# Fitting a nanobody to ribosomal protein uL24

A lone cysteine sits on a strand of bacterial uL24, a protein of the large ribosomal subunit. Isoleucines lie nearby, and lysines and glutamates border this greasy patch. Here we compare a series of nanobody variants aimed at that surface. All structures and binding outcomes are computational estimates, and none has been measured.

The target sequence: MRIHRGDMVQVMAGKDKGKKGKVLATHAADNRLVVEGVGIATCHIKKQGTTPGQIIKIEKPIHASNVMILDPESGKPTRIGIKMEGTKKVRVAKKSGKTL

The starting nanobody: EVQLLESGGGEVQPGGSLRLSCAASGFTSTFSLSSWYRQAPGKQREWVSTIAWFGRTYYAESVKGRFTISRDNAKNTLYLQMSSLRAEDTAVYYCAKIVMADSDSDDMDVLNIYWGQGTLVTVKP

This is the structural model for those sequences.
Amino acid sequence: MRIHRGDMVQVMAGKDKGKKGKVLATHAADNRLVVEGVGIATCHIKKQGTTPGQIIKIEKPIHASNVMILDPESGKPTRIGIKMEGTKKVRVAKKSGKTL
Amino acid sequence: EVQLLESGGGEVQPGGSLRLSCAASGFTSTFSLSSWYRQAPGKQREWVSTIAWFGRTYYAESVKGRFTISRDNAKNTLYLQMSSLRAEDTAVYYCAKIVMADSDSDDMDVLNIYWGQGTLVTVKP
Repeated sequence: MRIHRGDMVQVMAGKDKGKKGKVLATHAADNRLVVEGVGIATCHIKKQGTTPGQIIKIEKPIHASNVMILDPESGKPTRIGIKMEGTKKVRVAKKSGKTL
Repeated sequence: EVQLLESGGGEVQPGGSLRLSCAASGFTSTFSLSSWYRQAPGKQREWVSTIAWFGRTYYAESVKGRFTISRDNAKNTLYLQMSSLRAEDTAVYYCAKIVMADSDSDDMDVLNIYWGQGTLVTVKP
């Protein structure tokens, strides 16, 4: 996964389209990530015996294909390019060339 | 059989610290939330903290900055590190495992909830 924790991203599809947020967690095996304030899901926990029912709100993991990283120069969505610094690969915003 | 067993409760002075543990066994689901709840005398059970399957943590406002939830997947154990304890933190603390259906909707279906027996934390006035 090219998107890392701490990146700023924008949601490109679905009900949260256009929202921007910081990536709080990634899970590369599933190609999913958690974005602050995005994908808020409500978990309705029914009453069970003497335990009262409860409502929990969490940021649901979303698929990385539904977001784009934000260009640090323009603040707009950008594709990720790879640039070599010696033998080391670094991520760059594709249009601006700025390091991500 | 799914089992949750809390430990680590006890008496503590205000400002003190305790670490609660919750040993889990018998779980097979990967889509679950691991949570701490508490119930003070005469009150309803209230949510304290959750760690999601991707490691994202959530806290009730009343405990933010004082409590830290964590887990050890190799030991199947959930922890709650409590610091700066106050009298209002006195309660029976329960761990819970909330098994979820994987869904695209904004409402996640809860398949099952498993509760521990509870461990008492008393913060002396």

Residues are numbered sequentially along each chain, without an antibody numbering scheme. Those of uL24 are marked "target", and all others belong to the nanobody. Each step mutates the template, meaning the best design so far.

At the start, the nanobody's long CDR3 loop pairs with the backbone of target T42 and covers target C43 with M100 and M108. CDR2 lies across target H27, V34, I58 and P61, while L33 of CDR1 also meets target I58. Framework residues reach target T51, P52 and Q54.

## CDR2 and the flanks of CDR3

What happens with F54→Y in CDR2 and N112→E in CDR3? Predicted affinity stays about the same. F54 rests against target H27 and P61, whereas the tyrosine lies on target L24, V34 and E59, hydrogen bonding to that glutamate's side chain and backbone. Position 112 has no lasting contact in either form.

Elsewhere, R56 gains a salt bridge to target E36, but Y58 loses its bond to the backbone of target E59 and M108 leaves target C43. The gains and losses may cancel, and neither mutation is kept.

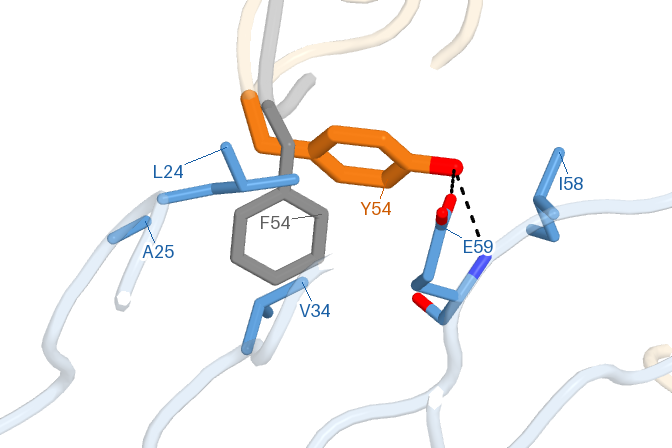
F54→Y near target L24, V34 and E59, with the old binder laid onto the new pose, the old side chain in gray, the new one in orange and target residues in blue. Here and below, any dashes link polar atoms that lie close in one sampled model; the discussion ignores those that don't recur across predictions.

How does CDR3 respond to two more negative charges, from S103→E and S105→E? The variant scores level with the template, which stays. Both serines bond to target K60 through their backbones. E103 preserves that bond, while E105 only grazes the lysine. Neither glutamate forms a salt bridge, a reminder that placing opposite charges near each other does not ensure they pair.

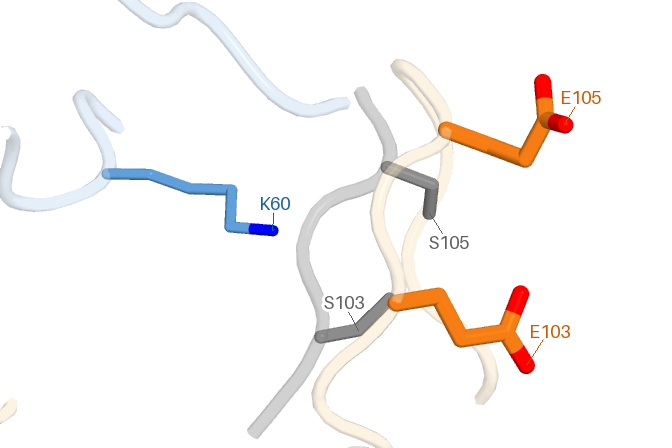
S103→E and S105→E beside target K60.

What if W53→V takes a tryptophan out of CDR2 while S103→W puts one into CDR3? By the model, binding is about as likely as before, and the pair is set aside. The small valine loses the contact W53 makes with target P61. W103 then covers target P61 and I58 while retaining the backbone bond to target K60. One ring may be standing in for the other, so this does not show that W53 is dispensable.

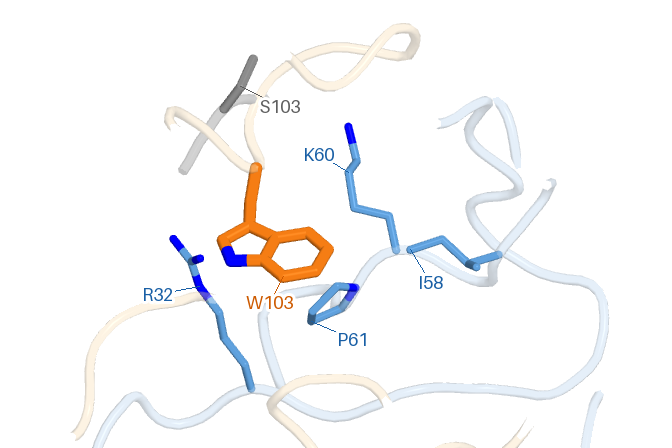
S103→W among target R32, I58, K60 and P61.

Does I113→Y, near the end of CDR3, make a difference? Predicted affinity hardly moves. The isoleucine only brushes target I45 and Q48, while the longer tyrosine settles against both and bonds to the backbone of target K46. F31 also picks up target P61, and Y37 picks up target T51, though Y58 loses its bond to the backbone of target E59. The interface looks fuller without scoring higher, so I113 stays.

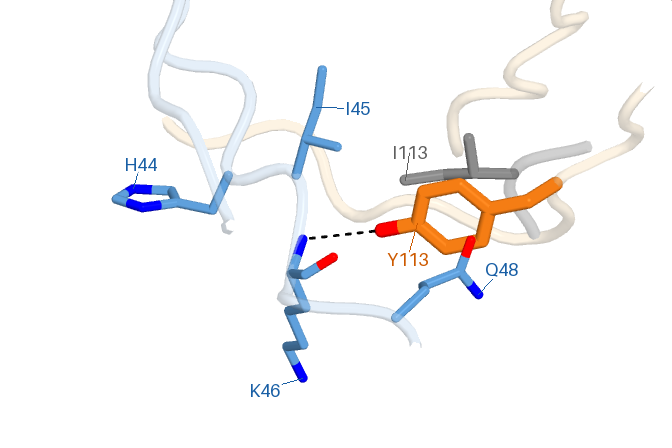
I113→Y alongside target I45, K46 and Q48.

What comes of pairing F54→L with Y58→H in CDR2? The result is roughly a tie with the template. Leucine exchanges the phenylalanine's partners for target L24, V34 and E59, and position 58 moves from target I58 and E59 to target I56 and K57.

The whole pose shifts. CDR1 gains packing on target I45, I56 and P61, while S103 and D106 lose their backbone bonds to target K60 and T42, respectively. This looks like an alternative fit of similar quality, and it is not carried forward.

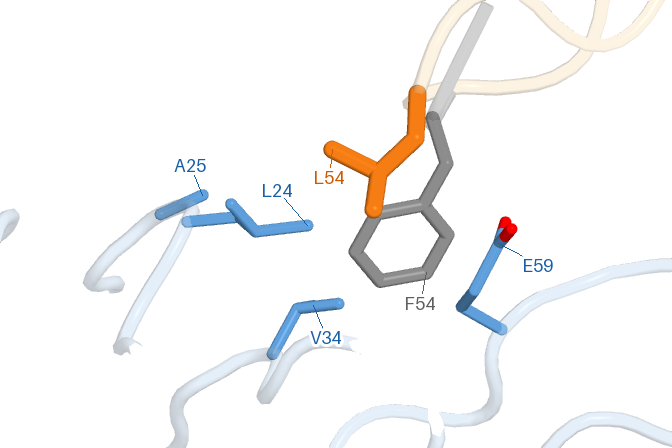
F54→L near target L24, V34 and E59, with the old binder laid onto the new pose.

How does the design fare with L33→H in CDR1 and F54→M in CDR2? Predicted affinity decreases, and both are dropped. In the template, L33 touches target I58 and F54 touches target H27 and P61. The variant has no reliable predicted pose, so its contacts cannot be read. A polar histidine may suit the isoleucine poorly, or methionine may be a weak substitute for the ring, but this step cannot separate the two.

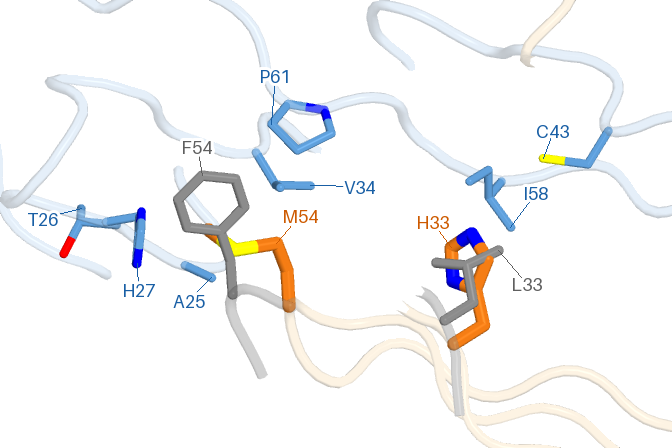
L33→H and F54→M, shown with target H27, V34, I58 and P61.

Does removing a CDR3 charge through D104→S matter? The model sees little difference. Aspartate and serine both sit at the edge of contact with target K60, which suggests that this charge contributes little. I98 also loses its contact with target I45, at no evident cost. The starting design remains the template.

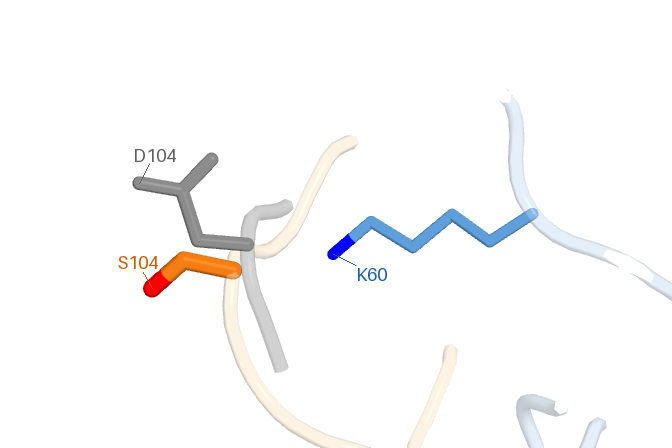
D104→S next to target K60.

## Around target I58 and the cysteine strand

What does F54→Y do in combination with M108→I in CDR3? Predicted affinity increases, and this variant becomes the template. Y54 again leaves target H27 and P61 for target L24, V34 and E59, hydrogen bonding to the glutamate. I108 keeps the methionine's contact with target A41 and its backbone bond to target T42, but trades target C43 and K60 for target I58.

Nearby, W53 reaches target V34, D106 forms a salt bridge with target K60, and D107 bonds to target H44. Y58 releases target I58 and E59, and S103 releases target K60. A branched isoleucine plausibly suits this strand-like stretch of CDR3. Still, neither mutation is tested alone, so the credit belongs to the pair.

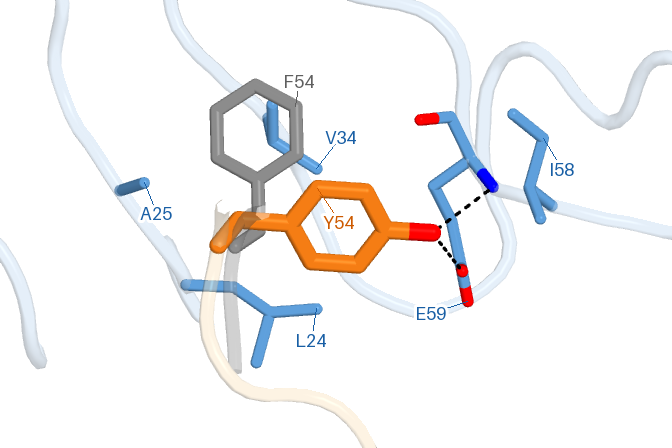
F54→Y with target L24, V34, I58 and E59, the old binder overlaid on the new pose.

What about A52→T, a small addition of bulk in CDR2? It scores above the template and is carried forward. Alanine has no consistent contact with the target, and threonine just reaches target I58. So light a touch does not explain the gain. Threonine might fill a little space or steady the loop that carries W53 and Y54.

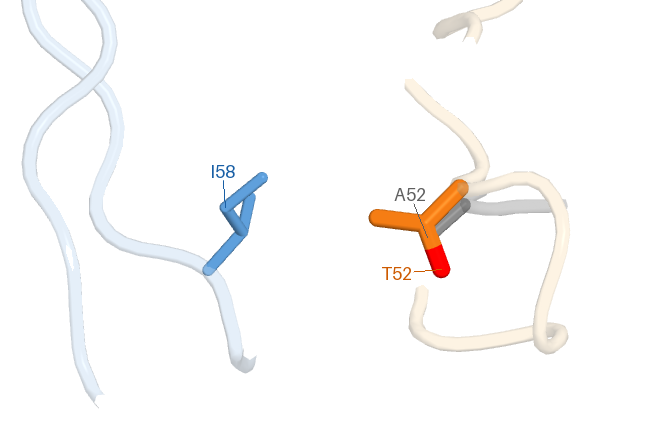
A52→T beside target I58.

How does D107→L, an acid turned hydrophobic in CDR3, compare? It is expected to be neutral, and the template is unchanged. The aspartate's hydrogen bond to target H44 gives way to leucine packing against target T42 and H44. The two kinds of contact appear to be worth about the same here.

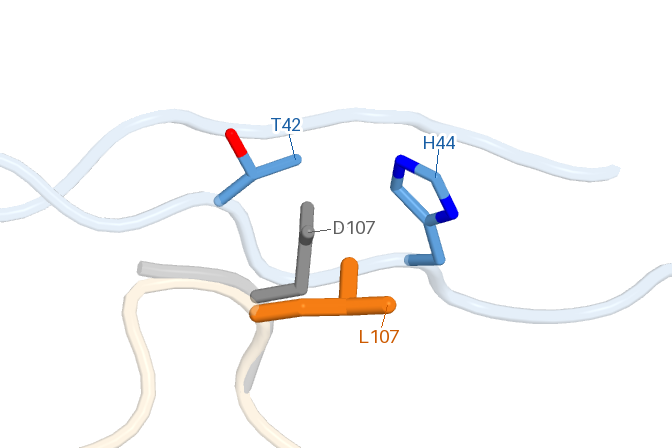
D107→L facing target T42 and H44.

And what of an aromatic ring at the same spot, with D107→Y? Predicted affinity again holds steady. Tyrosine hydrogen bonds to target H44, as aspartate does, and also leans against it. Since even both interactions together bring no advantage, position 107 probably bears little of the load. D107 stays.

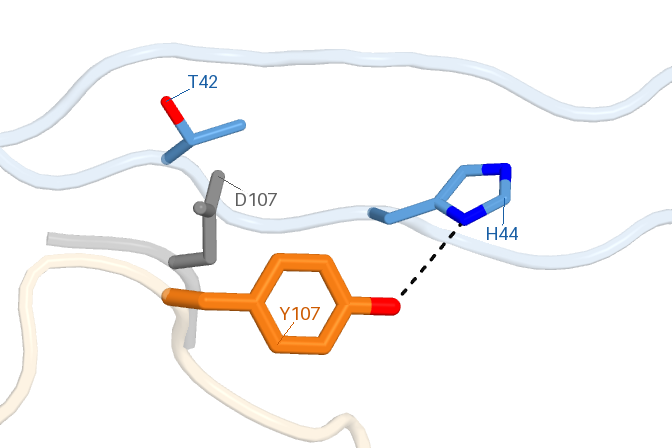
D107→Y with target T42 and H44.

What follows from Y58→K in CDR2? The variant scores about the same and is not adopted. In the current template, Y58 lies on target I56 and bonds to the backbone of target K57. Lysine, with its long hydrocarbon stem and polar tip, reproduces both contacts. Meanwhile L33 replaces T50 against target I56, and W53 gains target I58. The ring at position 58 seems optional.

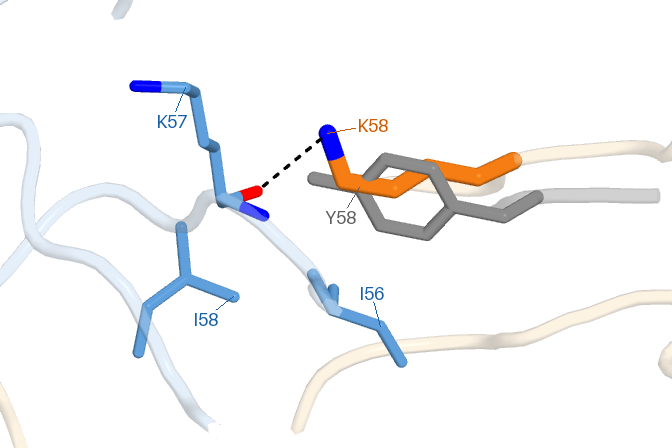
Y58→K along target I56, K57 and I58.

Does M100→L, one hydrophobic CDR3 residue for another, change anything? By the model, this design is more likely to bind, and it becomes the template. Methionine touches target C43 and I58, while leucine touches only the cysteine. Its neighbors gain, however: W53 meets target I58 and hydrogen bonds to target H27, and I108 reaches target C43. The shorter side chain may give them room to settle, which shows why a mutation should be judged across the whole interface.

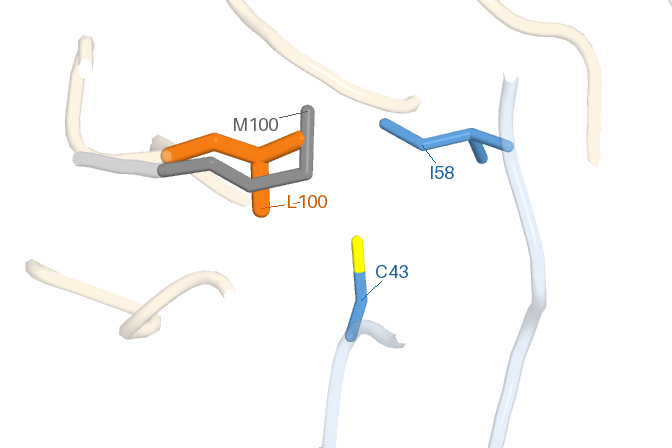
M100→L near target C43 and I58.

## The aromatic residues of CDR1 and CDR2

What happens when Y54→H exchanges one CDR2 ring for another? Predicted affinity decreases sharply, so Y54 stays. Histidine retains only target V34, losing the packing on target L24 and E59 and the hydrogen bonds to that glutamate. W53 also comes away from target H27. D102 no longer sits close to the like-charged target D30, but any relief is evidently too small to compensate.

Phenylalanine and leucine lack tyrosine's hydroxyl and are tolerated in earlier designs, so the missing bonds are probably only part of the story. The small, polar histidine may also cover this hydrophobic patch poorly.

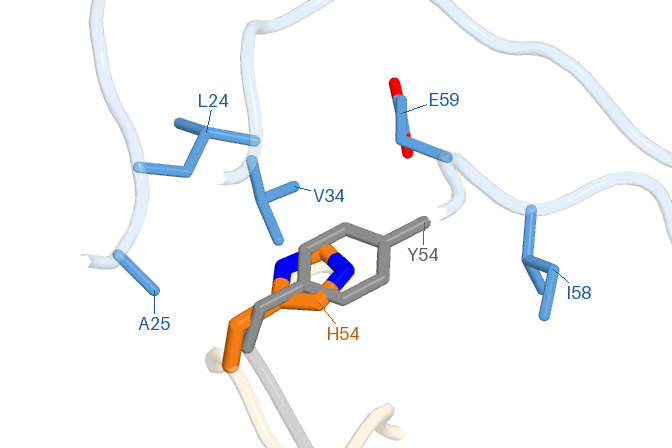
Y54→H among target L24, V34 and E59.

How does CDR1 take F31→N? The variant scores far below the template and is discarded. F31 now lies against target H27 and P61, whereas asparagine makes no stable contact. W53 loses its hydrogen bond to target H27, and D102 again moves away from target D30. A broad ring is well suited to the faces of histidine and proline, and F31 may also help hold W53 in place.

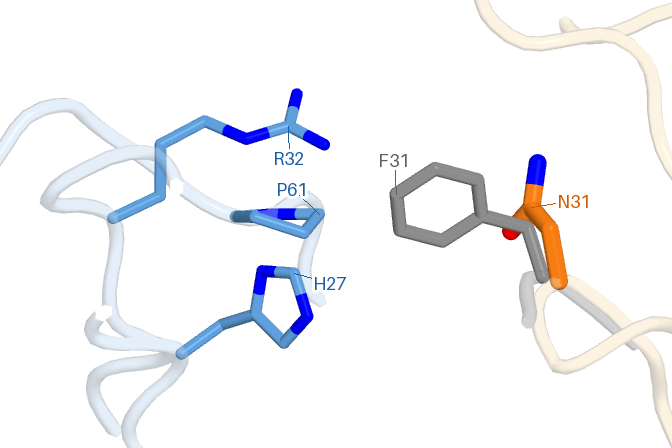
F31→N near target H27, R32 and P61.

Where does Y58→M in CDR2 leave the design? Predicted affinity is essentially unchanged, and Y58 is retained. Methionine keeps the contact with target I56 but gives up the bond to the backbone of target K57, which R56 takes over. Packing is lost between T50 and target I56, R56 and target E59, and I113 and target Q48. The interface seems able to absorb this reshuffling.

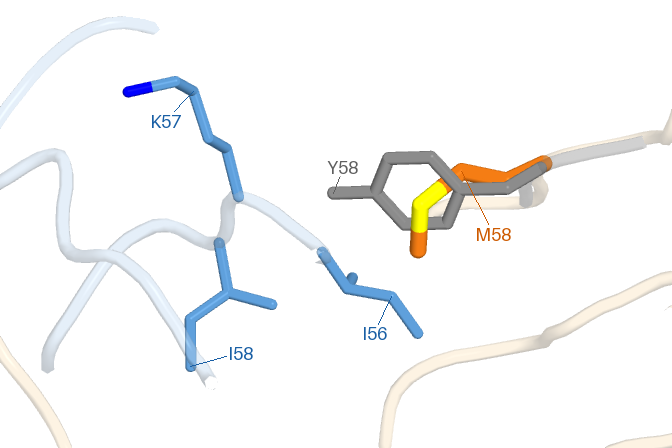
Y58→M beside target I56, K57 and I58.

## CDR3 beside target T42

What is the effect of D106→F, from an acid to an aromatic ring? It is expected neither to help nor to hurt, so the template stands. The salt bridges to target K15 and K60 disappear, but phenylalanine lies against both lysines and against target G39 and A41. The backbone bond to target T42 survives. Elsewhere, S103 regains its bond to target K60 and W115 loses one to target Q48. Lysines offer a greasy stem as well as a charge, which may be why packing can replace the ion pairs.

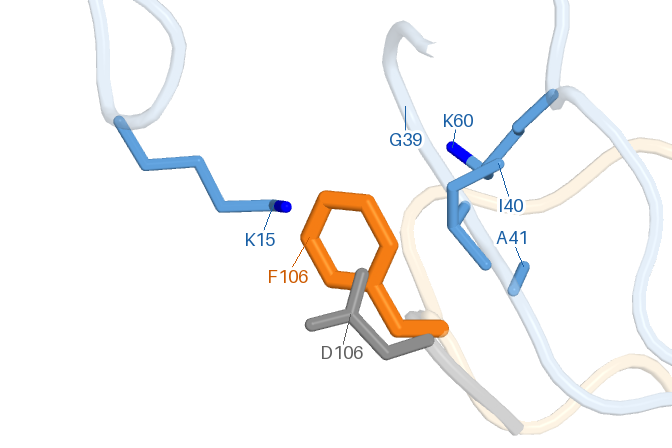
D106→F among target K15, G39, A41 and K60.

What does the same swap do one position along, as D107→F? It scores on a par with the template and is not kept. In this template D107 only skims target T42, and phenylalanine rests more fully against it. As with leucine and tyrosine here, the added packing brings no predicted benefit.

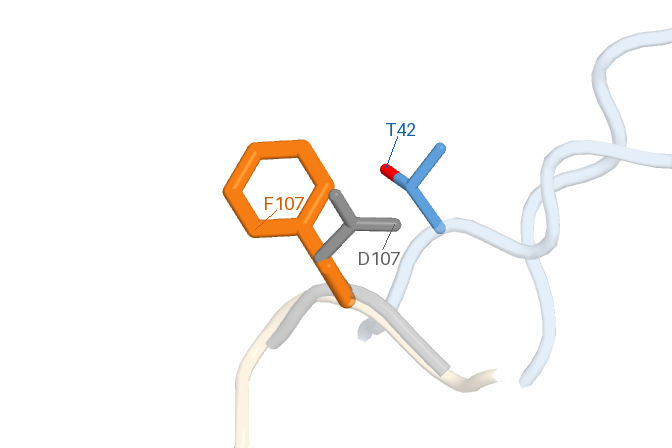
D107→F next to target T42.

## The whole interface

The best design carries A52→T, F54→Y, M100→L and M108→I. Its predicted affinity is far above that of the start, and its interface is modelled with confidence.

Its sequence: EVQLLESGGGEVQPGGSLRLSCAASGFTSTFSLSSWYRQAPGKQREWVSTITWYGRTYYAESVKGRFTISRDNAKNTLYLQMSSLRAEDTAVYYCAKIVLADSDSDDIDVLNIYWGQGTLVTVKP

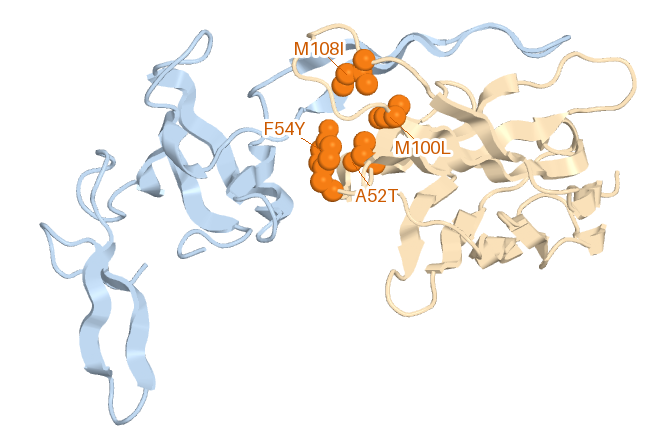
The final complex, with the target in pale blue, the nanobody in pale orange and the side chains that differ from the start as orange spheres.

The predictions favor aromatic coverage at one end of the site: F31 on target H27 and P61, and Y54 on target L24 and V34 with hydrogen bonds to target E59. W53 shares the F31 patch, though its own contribution is never isolated, and threonine is preferred to alanine at 52. Over target C43, they favor branched hydrophobic side chains, namely L100 and, in company with Y54, I108. The backbones of 106 and 108 pair with target T42 in the best design.

Positions 58 and 103 through 107 accept the varied side chains tried, and extra bulk or charge there earns no clear predicted gain. The changes to avoid are those that put small polar residues on the hydrophobic patches: asparagine at 31, histidine at 54 and possibly histidine at 33, which is tested only alongside methionine at 54.